A surface that mixes acidic loops with nonpolar strand residues poses a double problem: a binder has to cover the greasy side chains while leaving nearby carboxylates with water or a polar partner. This site on a flavin reductase from Micrococcales is such a surface, with a few arginines among the acids, and the binder was a nanobody. All structures were computed, and every statement about binding is a prediction from a modeled interface, not a measurement.

Target sequence: MTDASPENRETISEIFKEIFGHHPAGVAIITATDEEGPVGLTASSVSSISADPAILGFSLAARRGSAAHIADADTYLVHLLDAENVELAKTFATHGAPRFGDVMNWETLPTGEPLLTDVSRVLRCRTLTQAQAGPALVFTAEVIEAARNDDPGTPLVYHRRAFHSLGEHSYII

Starting nanobody: QLQLVESGGGLVQAGGSMRLSCAASRNIRIYIVGWHRQAPGKQRELVAKIDGSRTDYADSVKGRFTISRDNTKNTVYLQMNSLKVEDTAVYYCAAGVFSDIPAYWGQGTQVTVSS

Predicted complex (target, then binder):
Amino acid sequence: MTDASPENRETISEIFKEIFGHHPAGVAIITATDEEGPVGLTASSVSSISADPAILGFSLAARRGSAAHIADADTYLVHLLDAENVELAKTFATHGAPRFGDVMNWETLPTGEPLLTDVSRVLRCRTLTQAQAGPALVFTAEVIEAARNDDPGTPLVYHRRAFHSLGEHSYII
Amino acid sequence: QLQLVESGGGLVQAGGSMRLSCAASRNIRIYIVGWHRQAPGKQRELVAKIDGSRTDYADSVKGRFTISRDNTKNTVYLQMNSLKVEDTAVYYCAAGVFSDIPAYWGQGTQVTVSS
């Protein structure tokens, strides 16, 4: 009965991915630099933790590639994205996509971090805590500087493996 | 790197008006942009700054000068009204992201107010 029939039981990991695929998230890009140059990745795990003192949290899924460099950086930038930034979000989520080239609007700050200049909300951060959770790393970070543009963009949302923009059509009355 | 180019300076009579422009080479929405001036023999001083829609002015120009930005043109303006001889200076556009201390400067444009 057990091994003689197809066992189609979903793992807890598969169920988890399905459930969280339906959980909408904001979108950010985290950038840092090291001796090999600028790095960055798209993240949907950025959360506010405390307003006073200003603390945010995020996770990196694995210590590999850009994530390893961000994990080791003294300071980094967290860019909170609006819908107009969707192509940046896709670029920094796509393995092997060209980044930090002449066609992308970015610059190196005097403090070294790569700033994406088309983003309206940017937080300069320093890690307070780093903890391993399975293959992932979980961070809390002090916000040491912040910059913003008052022009509201429409919110960028990640949901069901797709990017969405909130707007007047999405208000609930 | 961000480049800033000022224009609109020149000679104007006291009581007149003039508008300075600062054209940026890239999107400046995230930047704090300011106008500074340096009169002969004096230290450079902040005249006005804009951070998003928030503006701040030196006491000596408050009510006479207006800073504004047009993000679609990557340009910041300084409208100068009721000009005085004491407003004679080289005017610089400057920008920074997180700090009141600018990281990027234009080359400056001369404003001369004659009596």

Numbering is sequential along each chain and follows no antibody scheme. In the starting model, CDR1 reached target Glu84, Glu107 and Asp118, and CDR2 met target Asp150. CDR3 laid Val97 and Phe98 on the strands around target Leu109.

## Variant 1: F98N/Y104W

These two CDR3 replacements gave a large predicted loss against the starting design. Binder Phe98 had rested on target Leu77, Leu109, Arg124 and Glu145 through Ala147, while binder Tyr104 had hydrogen-bonded to target Glu107. The variant could not be placed reliably. A small amide probably substituted poorly for the phenyl ring, though either replacement could have contributed.

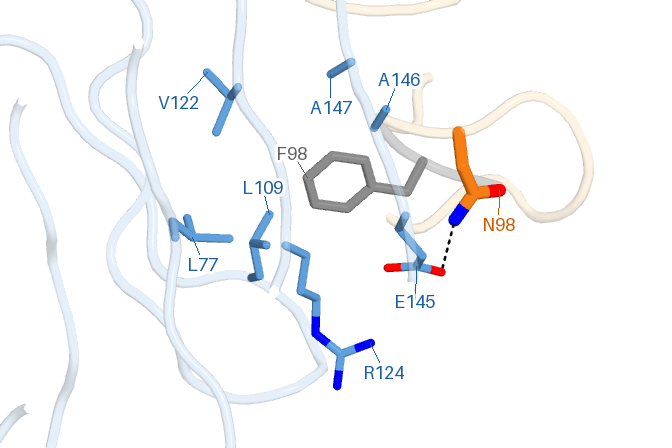
F98N beside target Leu109, Arg124 and Ala147, with the old side chain gray, the new one orange and target residues blue. The close-ups each come from a single predicted structure, whose polar contacts are dashed; only those that persist from model to model count as bonds in the text.

## Variant 2: R26V/R54W/F98K

With one replacement in each CDR, this variant scored far below the start. Binder Arg26 had only grazed the target, but Arg54 had formed a salt bridge with target Asp150. No dependable pose emerged. One plausible cause was the cost of bringing a charged lysine onto the patch that binder Phe98 had covered.

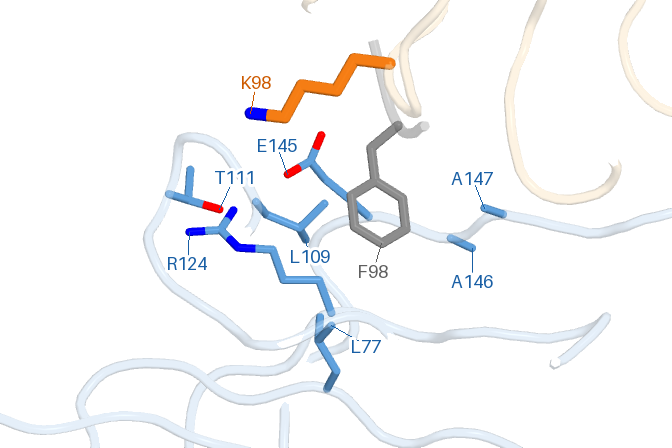
F98K overlaid on the earlier pose, near target Leu109, Arg124 and Glu145.

## Variant 3: N27D/R54K/F98D

This combination was predicted to bind far more weakly than the start, and its position was uncertain. Binder Asn27 had hydrogen-bonded to target Asp118, which an aspartate would tend to repel. R54K preserved the charge, whereas F98D exchanged a nonpolar ring for a carboxylate, making the new acids the likelier causes.

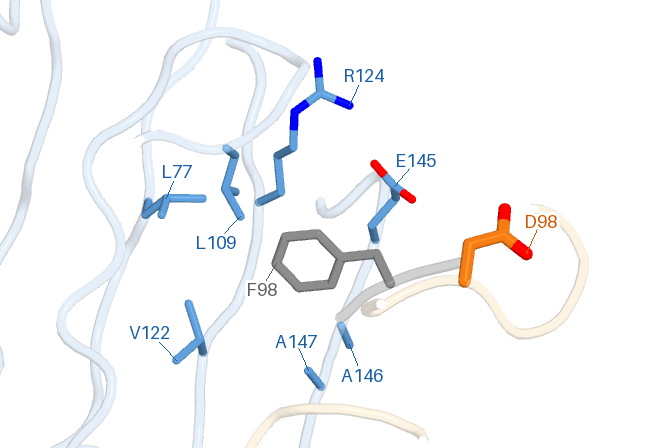
F98D superimposed on the earlier pose, among target Leu109, Val122 and Glu145.

## Variant 4: R29E/D51E/S53N

The result was a predicted loss, so the starting design remained the current lead. In CDR1, Arg29 had paired with target Glu84 and bonded to the backbone of target Asp118. Glu29 did neither, and binder Asn27 also lost its hydrogen bond. In CDR2, Glu51 stayed peripheral, while Asn53 kept the backbone bond to target Asp150 but lost the side-chain one. Charge reversal beside acidic loops was the likeliest problem.

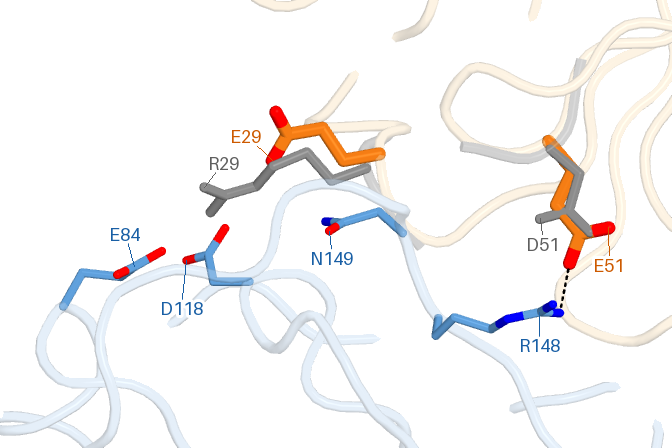
R29E and D51E with target Glu84, Asp118, Arg148 and Asn149.

## Variant 5: R54S/S99P/I101W

This variant scored above the start and became the current lead. Shortening binder Arg54 gave up the salt bridge to target Asp150 but removed a positive charge from beside target Arg148. In CDR3, Pro99 only brushed target Glu145, and Trp101 had no consistent contact in this model.

Elsewhere, binder Arg26 gained a salt bridge to target Glu107 and a hydrogen bond to target Thr117, while binder Ser53 lost its bonds to target Asp150. Less repulsion or a proline-stiffened loop may have helped, but the effects were not separated.

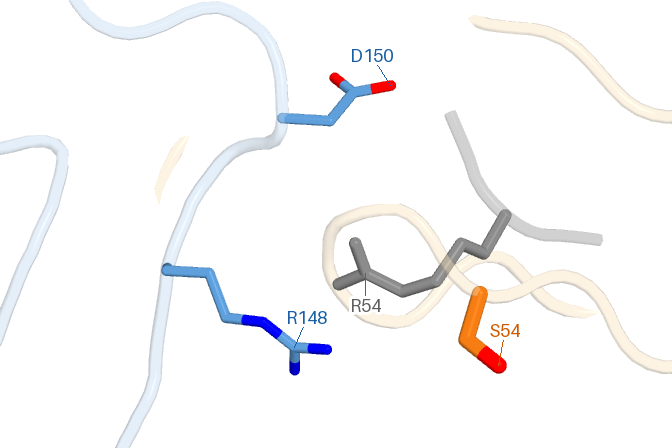
R54S next to target Arg148 and Asp150.

## Variant 6: Y31F/D51Y/G96D

These replacements brought a predicted gain, and all were carried forward. In CDR1, Tyr31 had hydrogen-bonded to target Glu107; Phe31, lacking the hydroxyl, lay against target Thr117. In CDR2, Asp51 had by now formed a salt bridge with target Arg148, which Tyr51 traded for packing on target Asn149. Asp96 in CDR3 scarcely reached the target.

Target Glu107 gained a backbone hydrogen bond from framework Leu2. The gain may therefore have reflected a resettling of the interface more than any single contact.

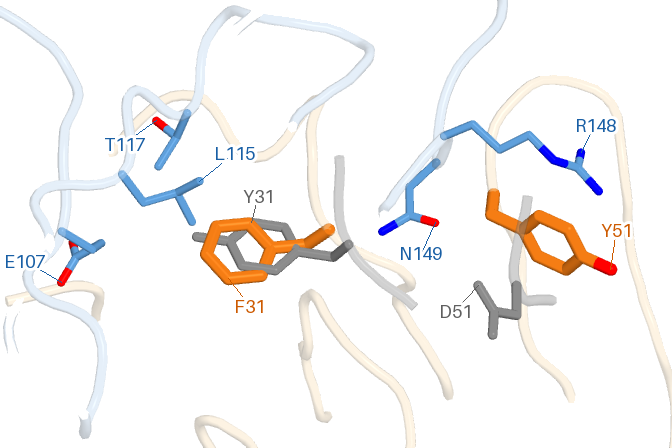
Y31F and D51Y with target Glu107, Thr117, Arg148 and Asn149.

## Variant 7: V33T/D56S

The pair was predicted to bind more tightly, and this variant took over as the current lead. Neither position 33 in CDR1 nor position 56 in CDR2 made a stable target contact before or after. The replacements added a hydroxyl at one site and removed a charge at the other, but the contacts did not explain the gain.

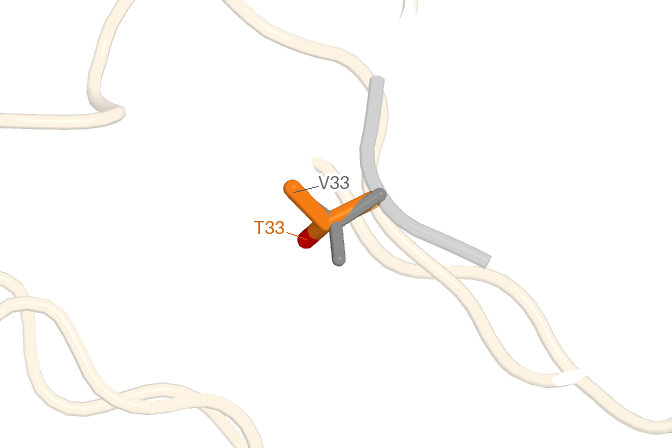
V33T, with no target residue near enough to be drawn.

## Variant 8: N27G/V97W

This variant scored below the current lead. Binder Gly27 kept the backbone bonds to target Asn105 and Thr117 but lost the packing of the asparagine side chain. Binder Val97 had sat on target Leu115, whereas the bulkier Trp97 lay on target Leu109 and Pro110, and its neighbor Phe98 lost touch with target Val122. A looser CDR1 or a crowded CDR3 could account for the loss.

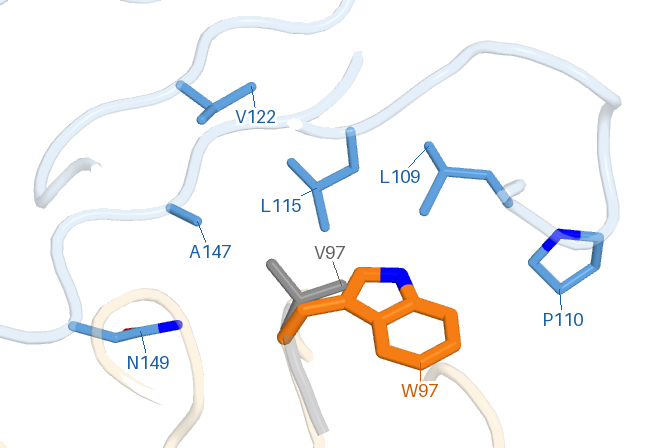
V97W among target Leu109, Pro110, Leu115 and Val122.

## Variant 9: Y51D/G52A

These adjacent CDR2 replacements were predicted to bind worse. Restoring binder Asp51 removed the ring that had leaned on target Asn149. Binder Ala52 gained contact with target Asp150, but binder Ser53 lost the hydrogen bonds it made to target Asp151 in the current lead. The returning negative charge, or the loss of glycine's backbone freedom, may have shifted the loop.

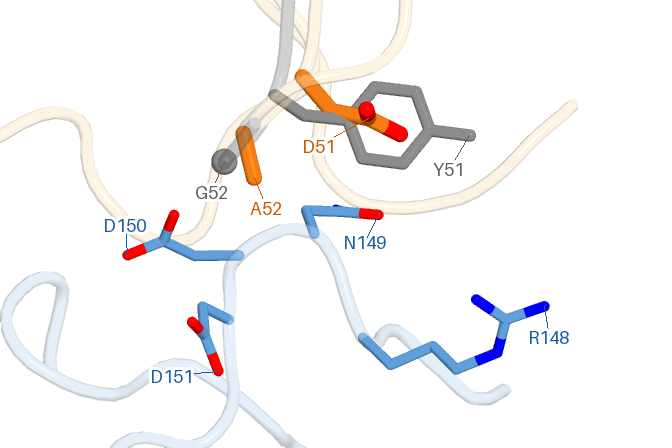
Y51D and G52A beside target Arg148 through Asp151.

## Variant 10: F31Y/Y51D/W101P

A large predicted loss followed, with no trustworthy pose. In the current lead, binder Trp101 lay across target Leu109, Pro110, Thr111 and Arg124 and hydrogen-bonded to target Glu145. Proline offers neither the broad face of an indole nor its hydrogen-bond donor. That probably mattered, although the reversions at binder positions 31 and 51 may have shared the cost.

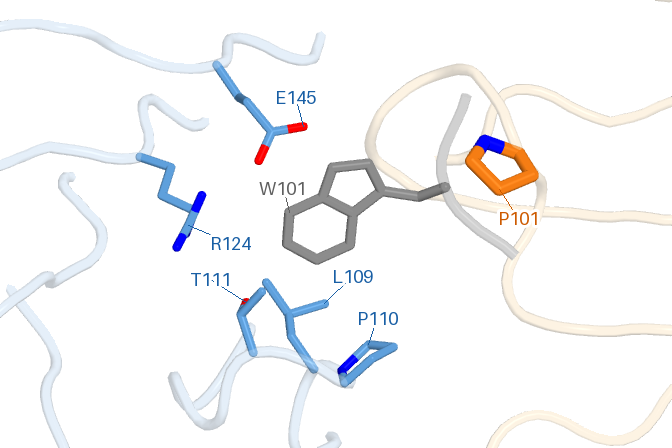
W101P near target Leu109, Pro110, Arg124 and Glu145.

## Variant 11: I30M/G52Y/F98W

This variant scored far below the current lead and could not be positioned with confidence. Binder Ile30 had nestled among target Leu115, Thr117 and Val119 through Val122, and binder Phe98 against target Val122, Arg124 and Glu145 through Ala147. Both positions stayed hydrophobic, which suggests that shape mattered too. However, a tyrosine at binder position 52 might itself have disrupted CDR2.

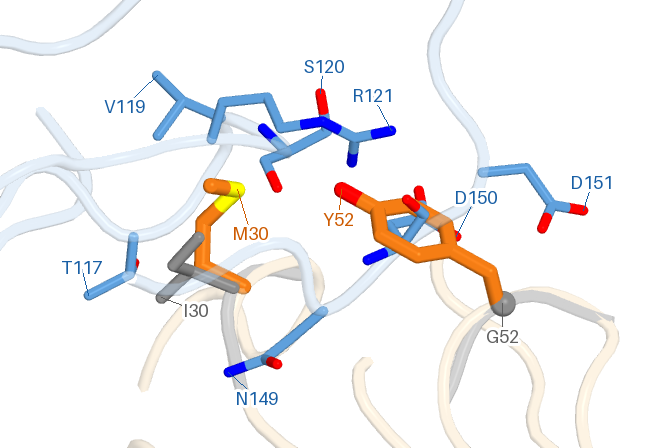
I30M and G52Y laid over the earlier pose, with target Thr117, Val119, Asn149 and Asp150.

## Variant 12: I30R/S53R/F98Y

Predicted binding was far weaker, and the pose was unresolved. Although arginine might seem suited to an acidic target, I30R put a long, charged side chain where isoleucine had been closely enclosed. S53R removed the hydroxyl that bonded to target Asp151, and F98Y added one to a well-packed ring. Any of these could have spoiled the fit.

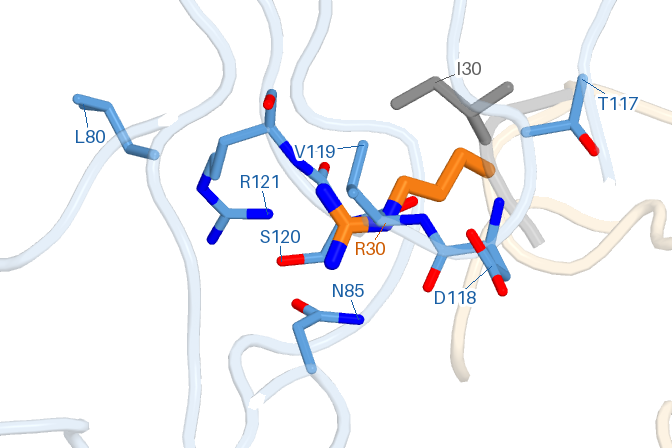
I30R placed on the earlier pose, near target Asn85 and Thr117 through Arg121.

## Variant 13: S53N/V97T/Y104N

These replacements produced a large predicted loss and no reliable model of the complex. Threonine resembles valine in shape, but it brought a hydroxyl to where binder Val97 had touched target Leu115. Binder Ser53 had bonded to target Asp151, while binder Tyr104 had only skimmed target Glu107 and Thr108. The old contacts only partly explained so large a drop.

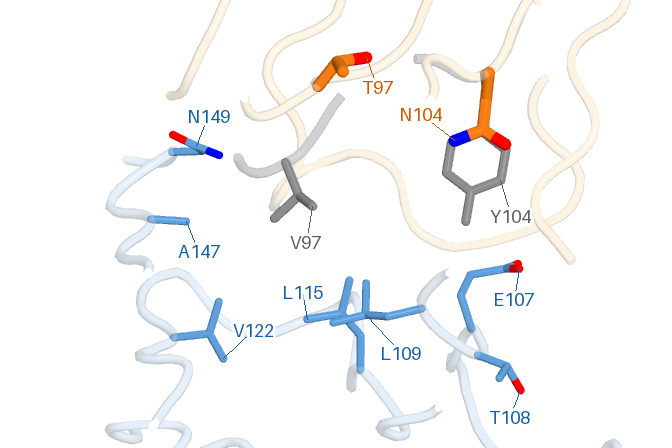
V97T and Y104N mapped onto the earlier pose, with target Glu107, Thr108 and Leu115.

## Variant 14: N27Y/F98R

The variant was predicted to bind far worse, and its placement was uncertain. Binder Asn27 had fitted against target Asn105 and Asp118, where tyrosine may have been too bulky. Arginine at binder position 98 could in principle pair with target Glu145, but it would also approach target Arg124 and cover the nonpolar patch poorly.

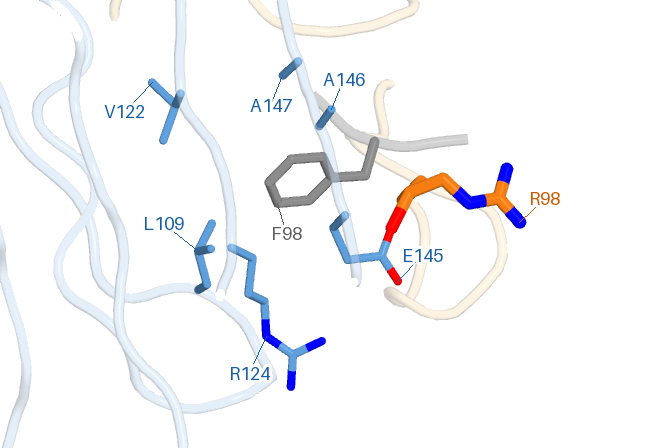
F98R among target Val122, Arg124, Glu145 and Ala147.

## Variant 15: R29G/I30V/F31D

Changing this stretch of CDR1 gave a large predicted loss, without a credible pose. In the current lead, binder Arg29 formed salt bridges with target Asp82, Glu84 and Asp150, none of which glycine could supply. Valine trimmed the closely packed binder Ile30, and aspartate replaced the ring lying on target Thr117. Charge pairing and packing probably suffered together.

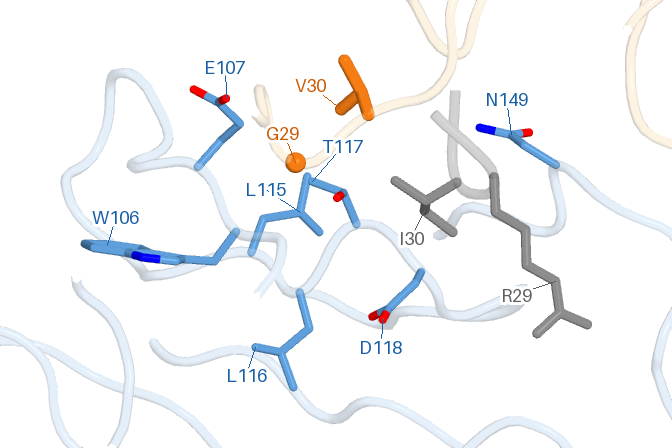
R29G and I30V overlaid on the earlier pose, near target Leu115, Thr117 and Asp118.

## Variant 16: R26M/R29I/W101M

This set scored far below the current lead. Binder Met26 packed against target Asn105, Trp106 and Thr117 but gave up the salt bridge to target Glu107. Binder Ile29 touched only target Ser120, leaving the acidic cluster without its arginine. Binder Met101 kept much of the tryptophan's packing but lost target Glu145. Nonpolar contact apparently could not make up for the missing salt bridges and hydrogen bonds.

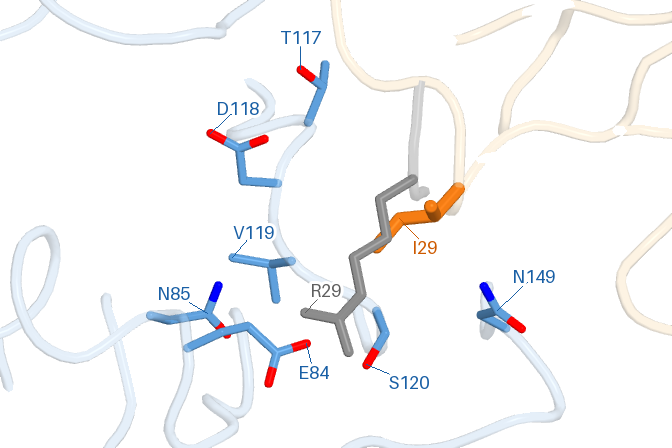
R29I with target Glu84, Asp118 and Ser120.

## Variant 17: N27R/F31I/Y104T

The combination was predicted to bind far more weakly. Binder Arg27 made new salt bridges to target Glu84 and Asp118, but binder Arg29 lost its bridge to target Asp150, and binder Ile30 its backbone bond to target Asn149. Binder Ile31 hardly reached target Thr117, and binder Thr104 made no lasting contact. The new ion pairs seem not to have repaid the disturbance around them.

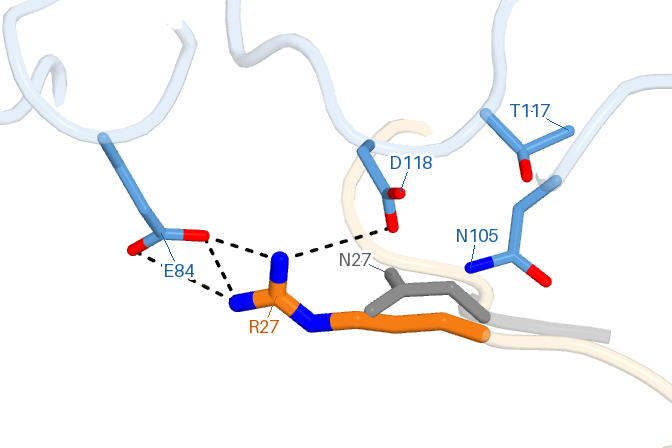
N27R beside target Glu84, Asn105, Thr117 and Asp118.

## The resulting design

Variant 7 was the best design overall, with a confidently modeled interface and a large predicted gain over the start. It carried Y31F/V33T/D51Y/R54S/D56S/G96D/S99P/I101W.

Final nanobody: QLQLVESGGGLVQAGGSMRLSCAASRNIRIFITGWHRQAPGKQRELVAKIYGSSTSYADSVKGRFTISRDNTKNTVYLQMNSLKVEDTAVYYCAADVFPDWPAYWGQGTQVTVSS

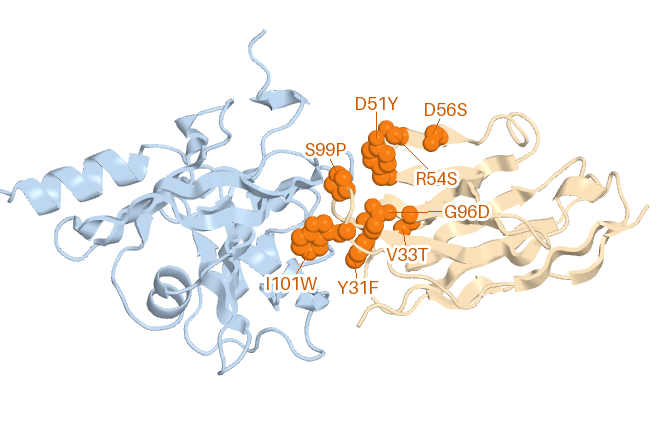
The whole final complex, with the target pale blue, the binder pale orange and side chains that differ from the start as orange spheres.

## What the predictions favored

The modeled interface rested mainly on CDR1 and CDR3. The predictions favored arginines facing the target's acids: binder Arg29 at target Asp82, Glu84 and Asp150, and binder Arg26 at target Glu107. The strands suited closely fitting nonpolar side chains, with binder Ile30 and Val97 at target Leu115, Phe98 over target Val122 and Ala147, and Trp101 spanning target Leu109 and Glu145. Around these, the best binder had rings at positions 31 and 51 and small polar residues at 27, 53 and 54.

The predictions disfavored removing binder Arg29, altering Ile30, or making position 97 bulkier or polar. Every variant that replaced Phe98 scored far lower, even with another aromatic residue there. Because replacements always came in groups, these preferences are inferences from recurring patterns and contacts. Together they favored a binder that keeps its nonpolar core snug and places positive charge beside the target's carboxylates, away from its arginines.